Target, a YbhB/YbcL family Raf kinase inhibitor-like protein: MTLELKSAAFTPGSDIPKKFTCDGPDVSPALSWSELPANTQSISLIMDDPDAPAGTWVHWVLYDLPATMRELPENVPKDRELKNSARQGSNDFGRIGYGGPCPPPGRAHRYFFKLYALDAKTNLGPGATKAELERAMKGHILAQGELMGRYKR

Starting minibinder: QSAEEILEELREILKAIMRAAFALRDPDISRGELAYILFQIDHYERRLEREVRRARGLRDPADRREARRLVRITREAMRRLREALQRRLHQ

Co-folded model of the target and the binder:
């Protein structure tokens, strides 16, 4: 089942504003999504860049968001655990939470925000990697959605 | 943490290093891209060393042998790649 995932900050396929990148304050963009399946128990998000020269680069790992949420605000705190009890994992910069686009100067890279509605909580502690989250999600995905933005330096 | 997870991660690390080595053959590769690959290799080295520590807990001798083989090949590939990148960046 496919979810709609949007940001007020950019339209699908368009450029991610500098505000959300290493060339600005590097805060996360606001996101919103369509209604989830009724049996959803948690929401997860992965942001990554498949265009990095030595393979996919993970920018954001977020999991166990409450199933009742329909949006994330701009500038999600870069904390291991959020006020709503959601948790954030390690990105490939070696940090917790959101790390924005920072490609080498030249070609635009595509940045994919991927949202997953799950029939269970992951049971992962803070600091999980993308690989750990994907293993925990396997067999539990009820619906998913994707938003792509581009960025060039 | 199962043997399959450790071996899969080691194979993914090696694949990434091989992709990086292939990228160096692009005649249009920029100095920014070369520097970025070096930055990515540092990340993969940290992942490799984590898997080396995890592999010490592998119980099956065949799994232990395969992990050691992958680690040896990957370390050598990383070393050669870093040397090539550093030479290119200092030209």
């Amino acid at each position: 089942m496919t979810l709609e995932l949007k940001s007020a900050a950019f339209t699908p396929g368009s450029d991610i504003p500098k505000k959300f990148t290493c060339d600005g304050p590097d805060v996360s963009p606001a996101l919103s999504w369509s209604e989830l399946p009724a049996n959803t128990q948690s929401i997860s998000l992965i942001m990554d860049d498949p265009d990095a020269p030595a393979g996919t680069w993970v920018h954001w790992v977020l999991y166990d968001l409450p199933a009742t949420m329909r949006e994330l605000p701009e500038n999600v705190p870069k904390d291991r655990e959020l006020k709503n009890s959601a948790r954030q994992g390690s990105n490939d910069f070696g940090r917790i939470g959101y790390g924005g686009p920072c490609p080498p100067p030249g070609r635009a890279h595509r940045y994919f925000f991927k949202l997953y509605a799950l029939d269970a909580k992951t049971n992962l502690g803070p600091g999980a990697t993308k690989a750990e989250l994907e293993r925990a999600m396997k067999g539990h995905i009820l619906a998913q959605g994707e938003l792509m933005g581009r960025y060039k330096r | 943490q199962s043997a399959e997870e450790i071996l899969e991660e080691l194979r993914e690390i090696l694949k990434a290093i091989m992709r990086a080595a292939f990228a160096l053959r692009d005649p249009d590769i920029s100095r920014g891209e070369l520097a970025y690959i070096l930055f990515q290799i540092d990340h993969y080295e940290r992942r490799l060393e984590r898997e080396v520590r995890r592999a010490r807990g592998l119980r099956d001798p065949a799994d232990r042998r395969e992990a050691r083989r992958l680690v040896r090949i990957t370390r050598e590939a990383m070393r050669r790649l870093r040397e090539a990148l550093q030479r290119r960046l200092h030209q």

The site on the target consists mostly of loops: A52 to T56, N91 to F93, and C102 to P105 with nearby R107. A strand contributes W57, and E132 and R135 are helical. The binder faces this surface with helices 1 and 2. None of these binders has been made or assayed; every structure and outcome is computed.

What would you expect from R19K in helix 1 together with Q40L in helix 2? Expect much weaker predicted binding than the starting design, which is the first baseline. Originally, R19 rests against target G55, while Q40 hydrogen-bonds to the backbone of target A54 and G55 and packs against A54 and W57. The variant cannot be placed reliably. Leucine cannot make those hydrogen bonds, a plausible cause, but the two mutations are not separated here.

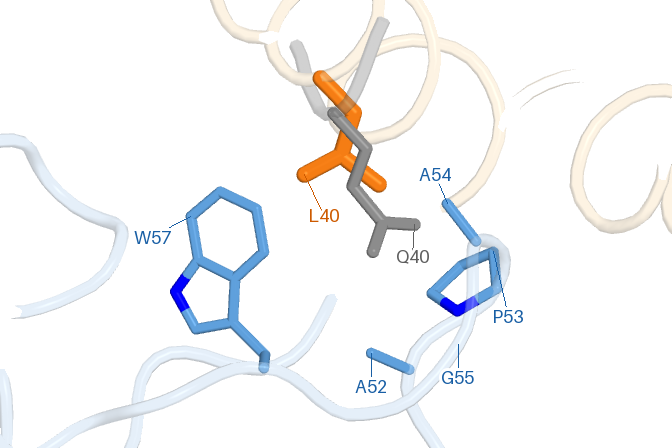
Q40L near target A54, G55 and W57, with the old side chain gray, the new one orange and target residues blue. Throughout, dashed lines are the polar contacts of just the one model drawn; only those that persist from model to model count as bonds in the text.

Where does the R19L variant land relative to the baseline? Above it in the prediction, so R19L is carried forward. Arginine packs against target G55, whereas leucine only grazes P53. The contacts do not explain the gain, though an uncharged side chain may suit this largely nonpolar loop.

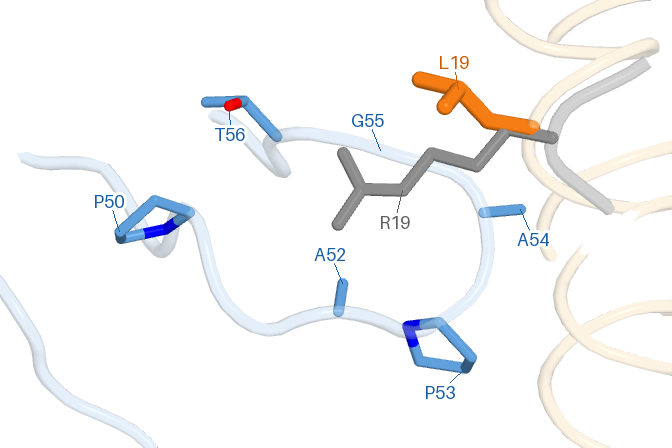
R19L beside target P53, A54 and G55.

Is A20V, in helix 1, expected to increase affinity? No; a large decrease is expected. The alanine sits against target A54, and with valine the model finds no convincing arrangement. A branched side chain may be too bulky for so close an approach.

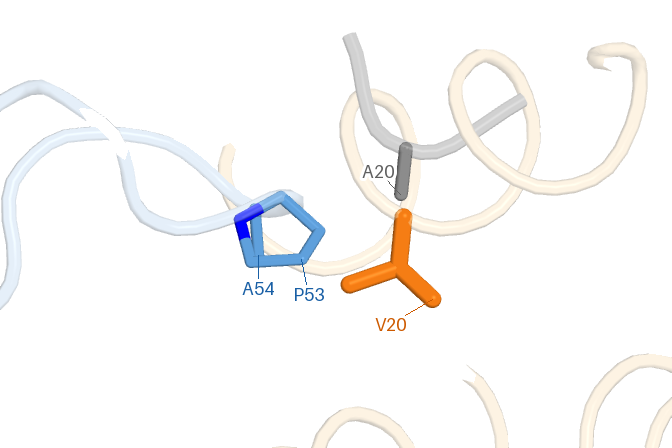
A20V with target P53 and A54.

What would you expect from F39I, in helix 2? Expect roughly unchanged binding in the model, so the baseline stays. Phenylalanine contacts target W57 and F93, but isoleucine reaches only W57. Elsewhere, binder Y36 gains a contact with target A52, and binder A20 loses its contact with target A54. These shifts may roughly cancel.

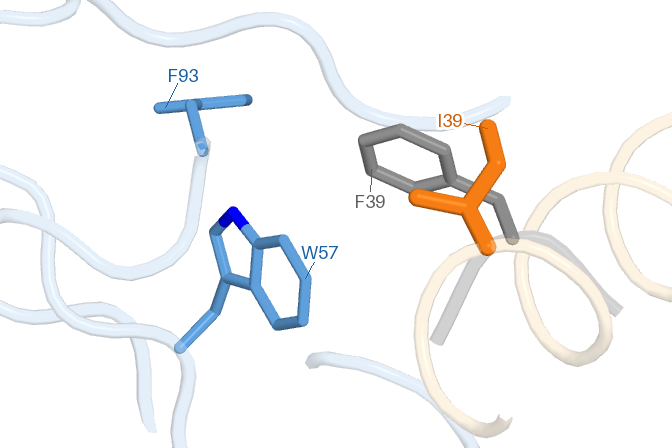
F39I with target W57 and F93.

Where does the Q40Y variant land? Far below the baseline, by prediction, with no dependable placement on the target. Glutamine's slim amide bonds to the backbone of target A54 and G55, and a rigid tyrosine ring probably cannot fit the space or reproduce that geometry. This time, position 40 alone accounts for the loss.

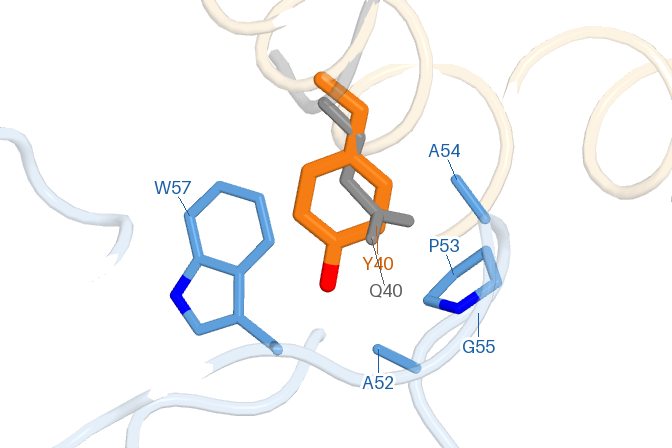
Q40Y among target A54, G55 and W57.

Is A20S expected to increase affinity? No; again the expected decrease is large. The alanine's packing on target A54 gives way to an uncertain complex. Serine is small, so bulk cannot be the whole story: the position seems to need a side chain both small and nonpolar, perhaps also alanine's strong preference for helices.

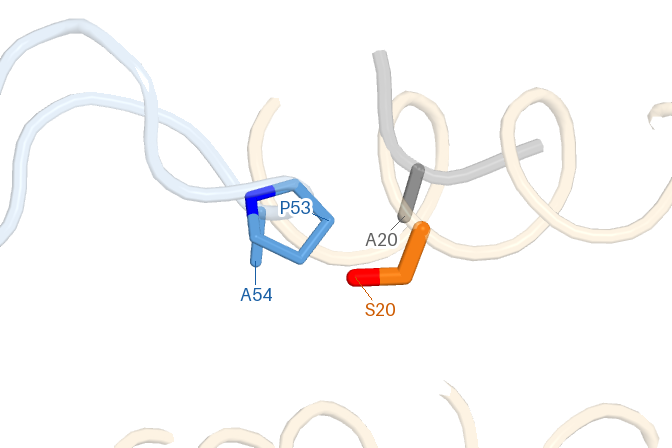
A20S next to target P53 and A54.

What would you expect from Y36P, in helix 2? Expect much weaker modelled binding. The tyrosine lies against target P53 and P104, a favorable pairing of aromatic and proline rings. The new proline makes no consistent contact, and the binder sits differently. Losing the aromatic ring and distorting the helix could both contribute.

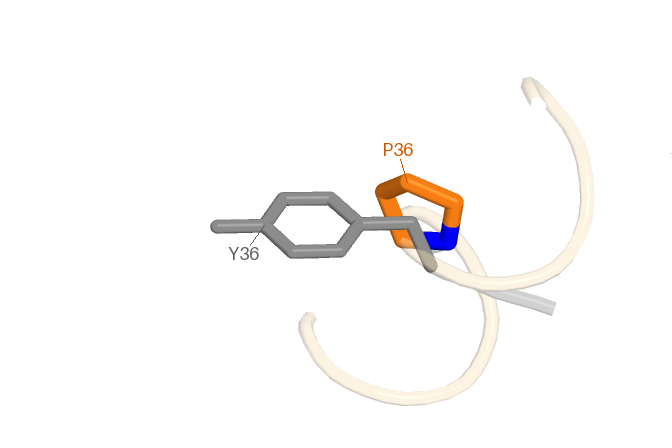
Y36P, with the old binder overlaid on the new pose and no target residue near enough to draw.

Where does the A16L variant, in helix 1, land? Above the baseline in the prediction, and A16L is kept alongside R19L. Alanine just brushes target A54, and leucine brushes both A54 and G55. Extra nonpolar surface by this loop may help, although such light contacts are a thin explanation.

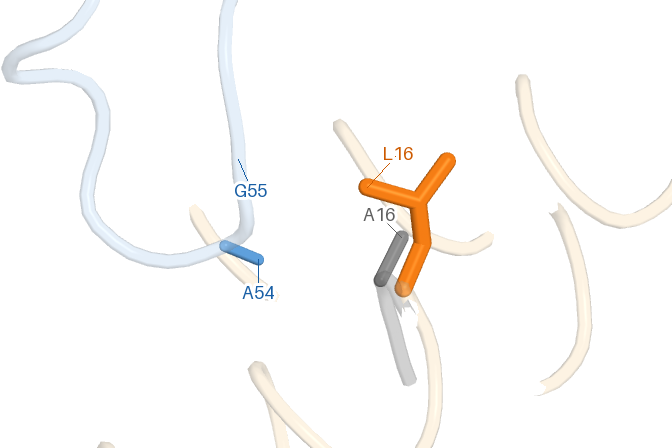
A16L near target A54 and G55.

Are Q40T and Y44E, together in helix 2, expected to increase affinity? No; a steep drop is expected. In the baseline, both binder residues pack on target A54 and hydrogen-bond to its backbone, and Q40 also engages G55 and W57. The variant has no trustworthy binding position. Threonine is probably too short, and glutamate swaps a ring for a negative charge, but their separate effects are unknown.

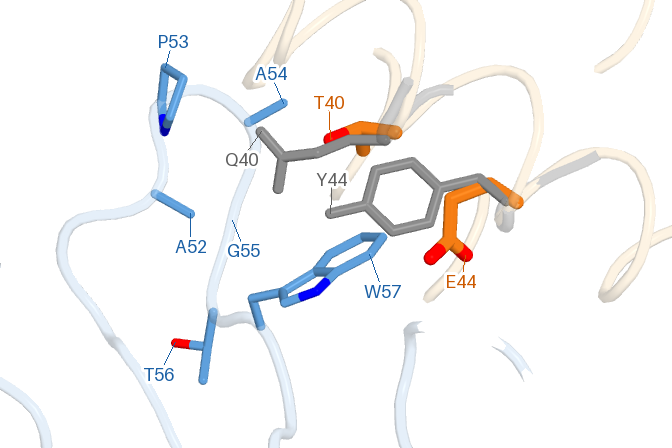
Q40T and Y44E, overlaid on the baseline pose, with target A54, G55 and W57.

What would you expect from E33L, in helix 2? Expect far weaker predicted binding. The glutamate packs on target P104 and forms a salt bridge with R107, while the leucine variant fails to dock convincingly. Leucine could offer packing but no negative charge, which suggests that the salt bridge matters.

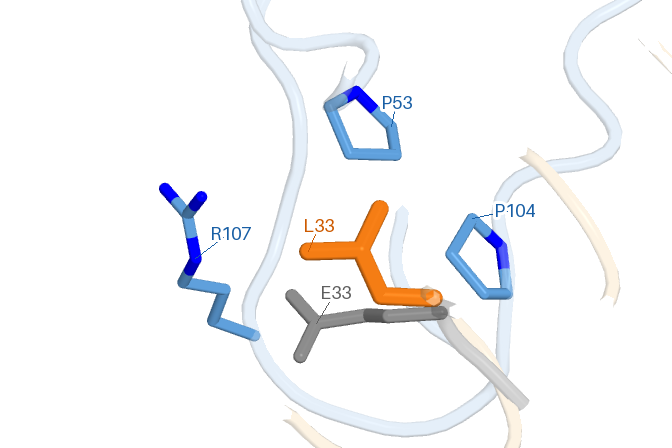
E33L with target P53, P104 and R107.

Where does the variant with A20P in helix 1 and R50L in helix 2 land? Far below the baseline, as modelled, with its position unresolved. Before mutation, binder A20 packs on target A54 and binder R50 forms a salt bridge with target E132. Proline may disrupt the helix, and leucine cannot pair with a charge. Since position 20 is already sensitive, this says little about R50 alone.

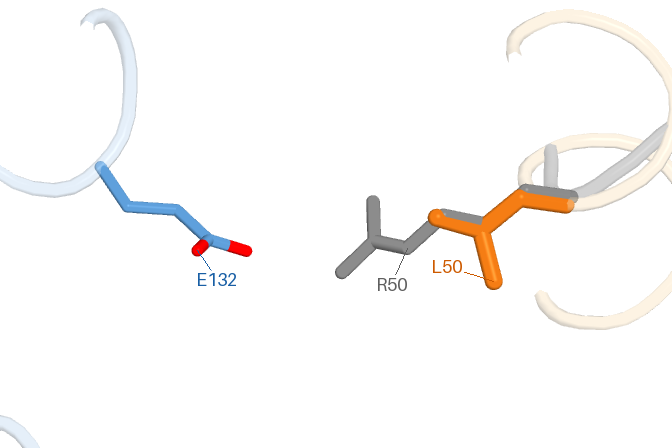
R50L with target E132.

Are E33K and Y36W together expected to increase affinity? No; a large decrease is expected, and no reliable complex emerges. Lysine replaces the partner of target R107 with a like charge, and tryptophan may crowd the place tyrosine occupies against target P53 and P104. Either mutation could be responsible, though E33L already points to a need for the acid.

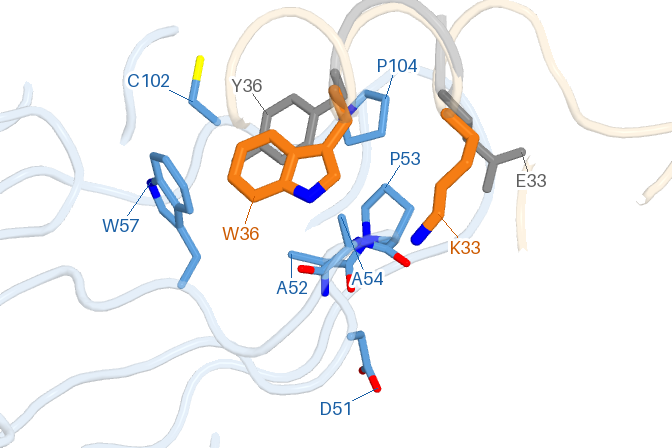
E33K and Y36W, overlaid on the baseline pose, with target P53, W57 and P104.

What would you expect from G32D with F39M, both in helix 2? Expect stronger predicted binding; both join the baseline. Glycine 32 only skims target P104, whereas aspartate packs against P105. Methionine keeps the phenylalanine's contacts with target W57 and F93, and binder Y36 gains one with target P103. Fuller coverage of the proline-rich loop and methionine's flexibility may both help, but neither mutation can be credited alone.

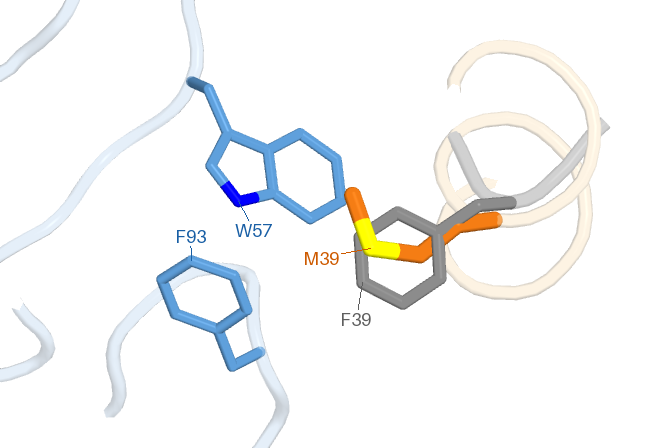
F39M with target W57 and F93.

Where does the E9D variant, in helix 1, land? On par in the prediction, so it is not adopted. The glutamate has no lasting contact, while aspartate forms a salt bridge with target R135. The new pair may add little because binder E5 already pairs with that arginine.

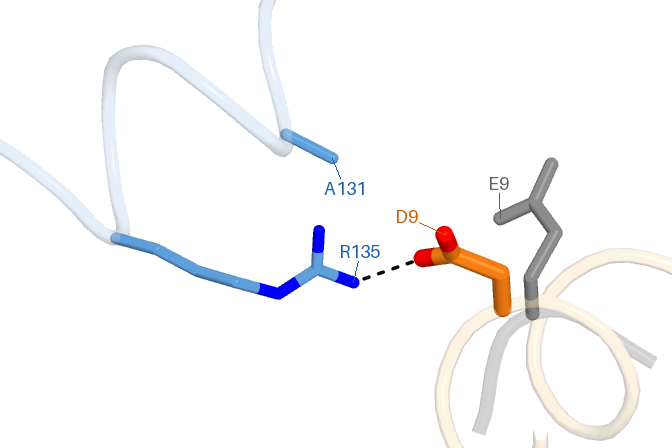
E9D near target A131 and R135.

Is E5A, in helix 1, expected to increase affinity? No; little change is expected, and E5 stays. Glutamate both packs on target R135 and forms a salt bridge with it, whereas alanine keeps only the packing. That bridge therefore appears dispensable.

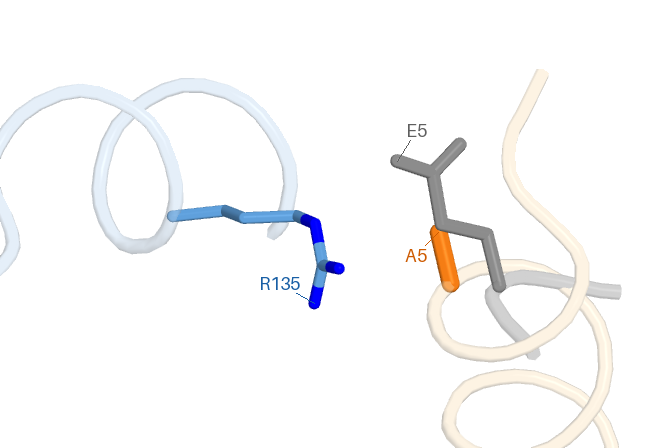
E5A beside target R135.

The best design carries A16L, R19L, G32D and F39M. It is predicted to bind far better than the start, with a confidently modelled interface in which binder L19 now packs on target A54.

Final sequence: QSAEEILEELREILKLIMLAAFALRDPDISRDELAYILMQIDHYERRLEREVRRARGLRDPADRREARRLVRITREAMRRLREALQRRLHQ

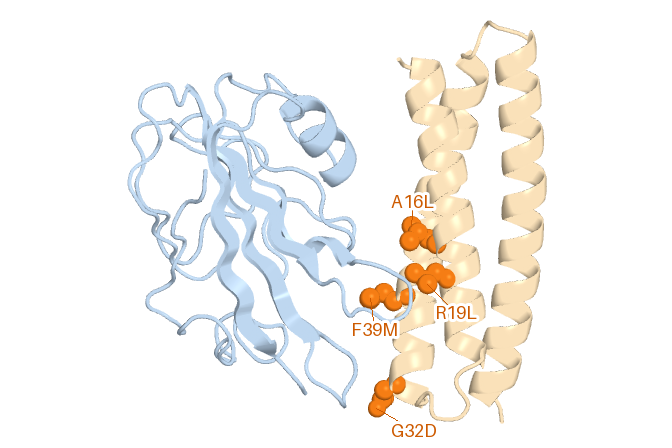
The final complex, with the target pale blue, the binder pale orange and side chains that differ from the start as orange spheres.

The predictions favor a binder that fits closely around the target's A52 to G55 loop. That means glutamine at binder position 40 for backbone hydrogen bonds, alanine at 20 and leucines at 16 and 19. Against the target's prolines and R107, they favor tyrosine at binder position 36 and glutamate at 33. Binder position 39 accommodates several hydrophobic side chains against target W57, with methionine at 39 and aspartate at 32 favored as a pair.

Binder H43 hydrogen-bonds to target D92, Y44 to target A54, and R50 pairs with target E132, but none is varied alone, so their individual worth is uncertain. Charge pairing with target R135 seems to matter little. The models argue against added bulk or polarity at binder position 20, replacing Q40, putting proline at 36 and giving up the negative charge at 33.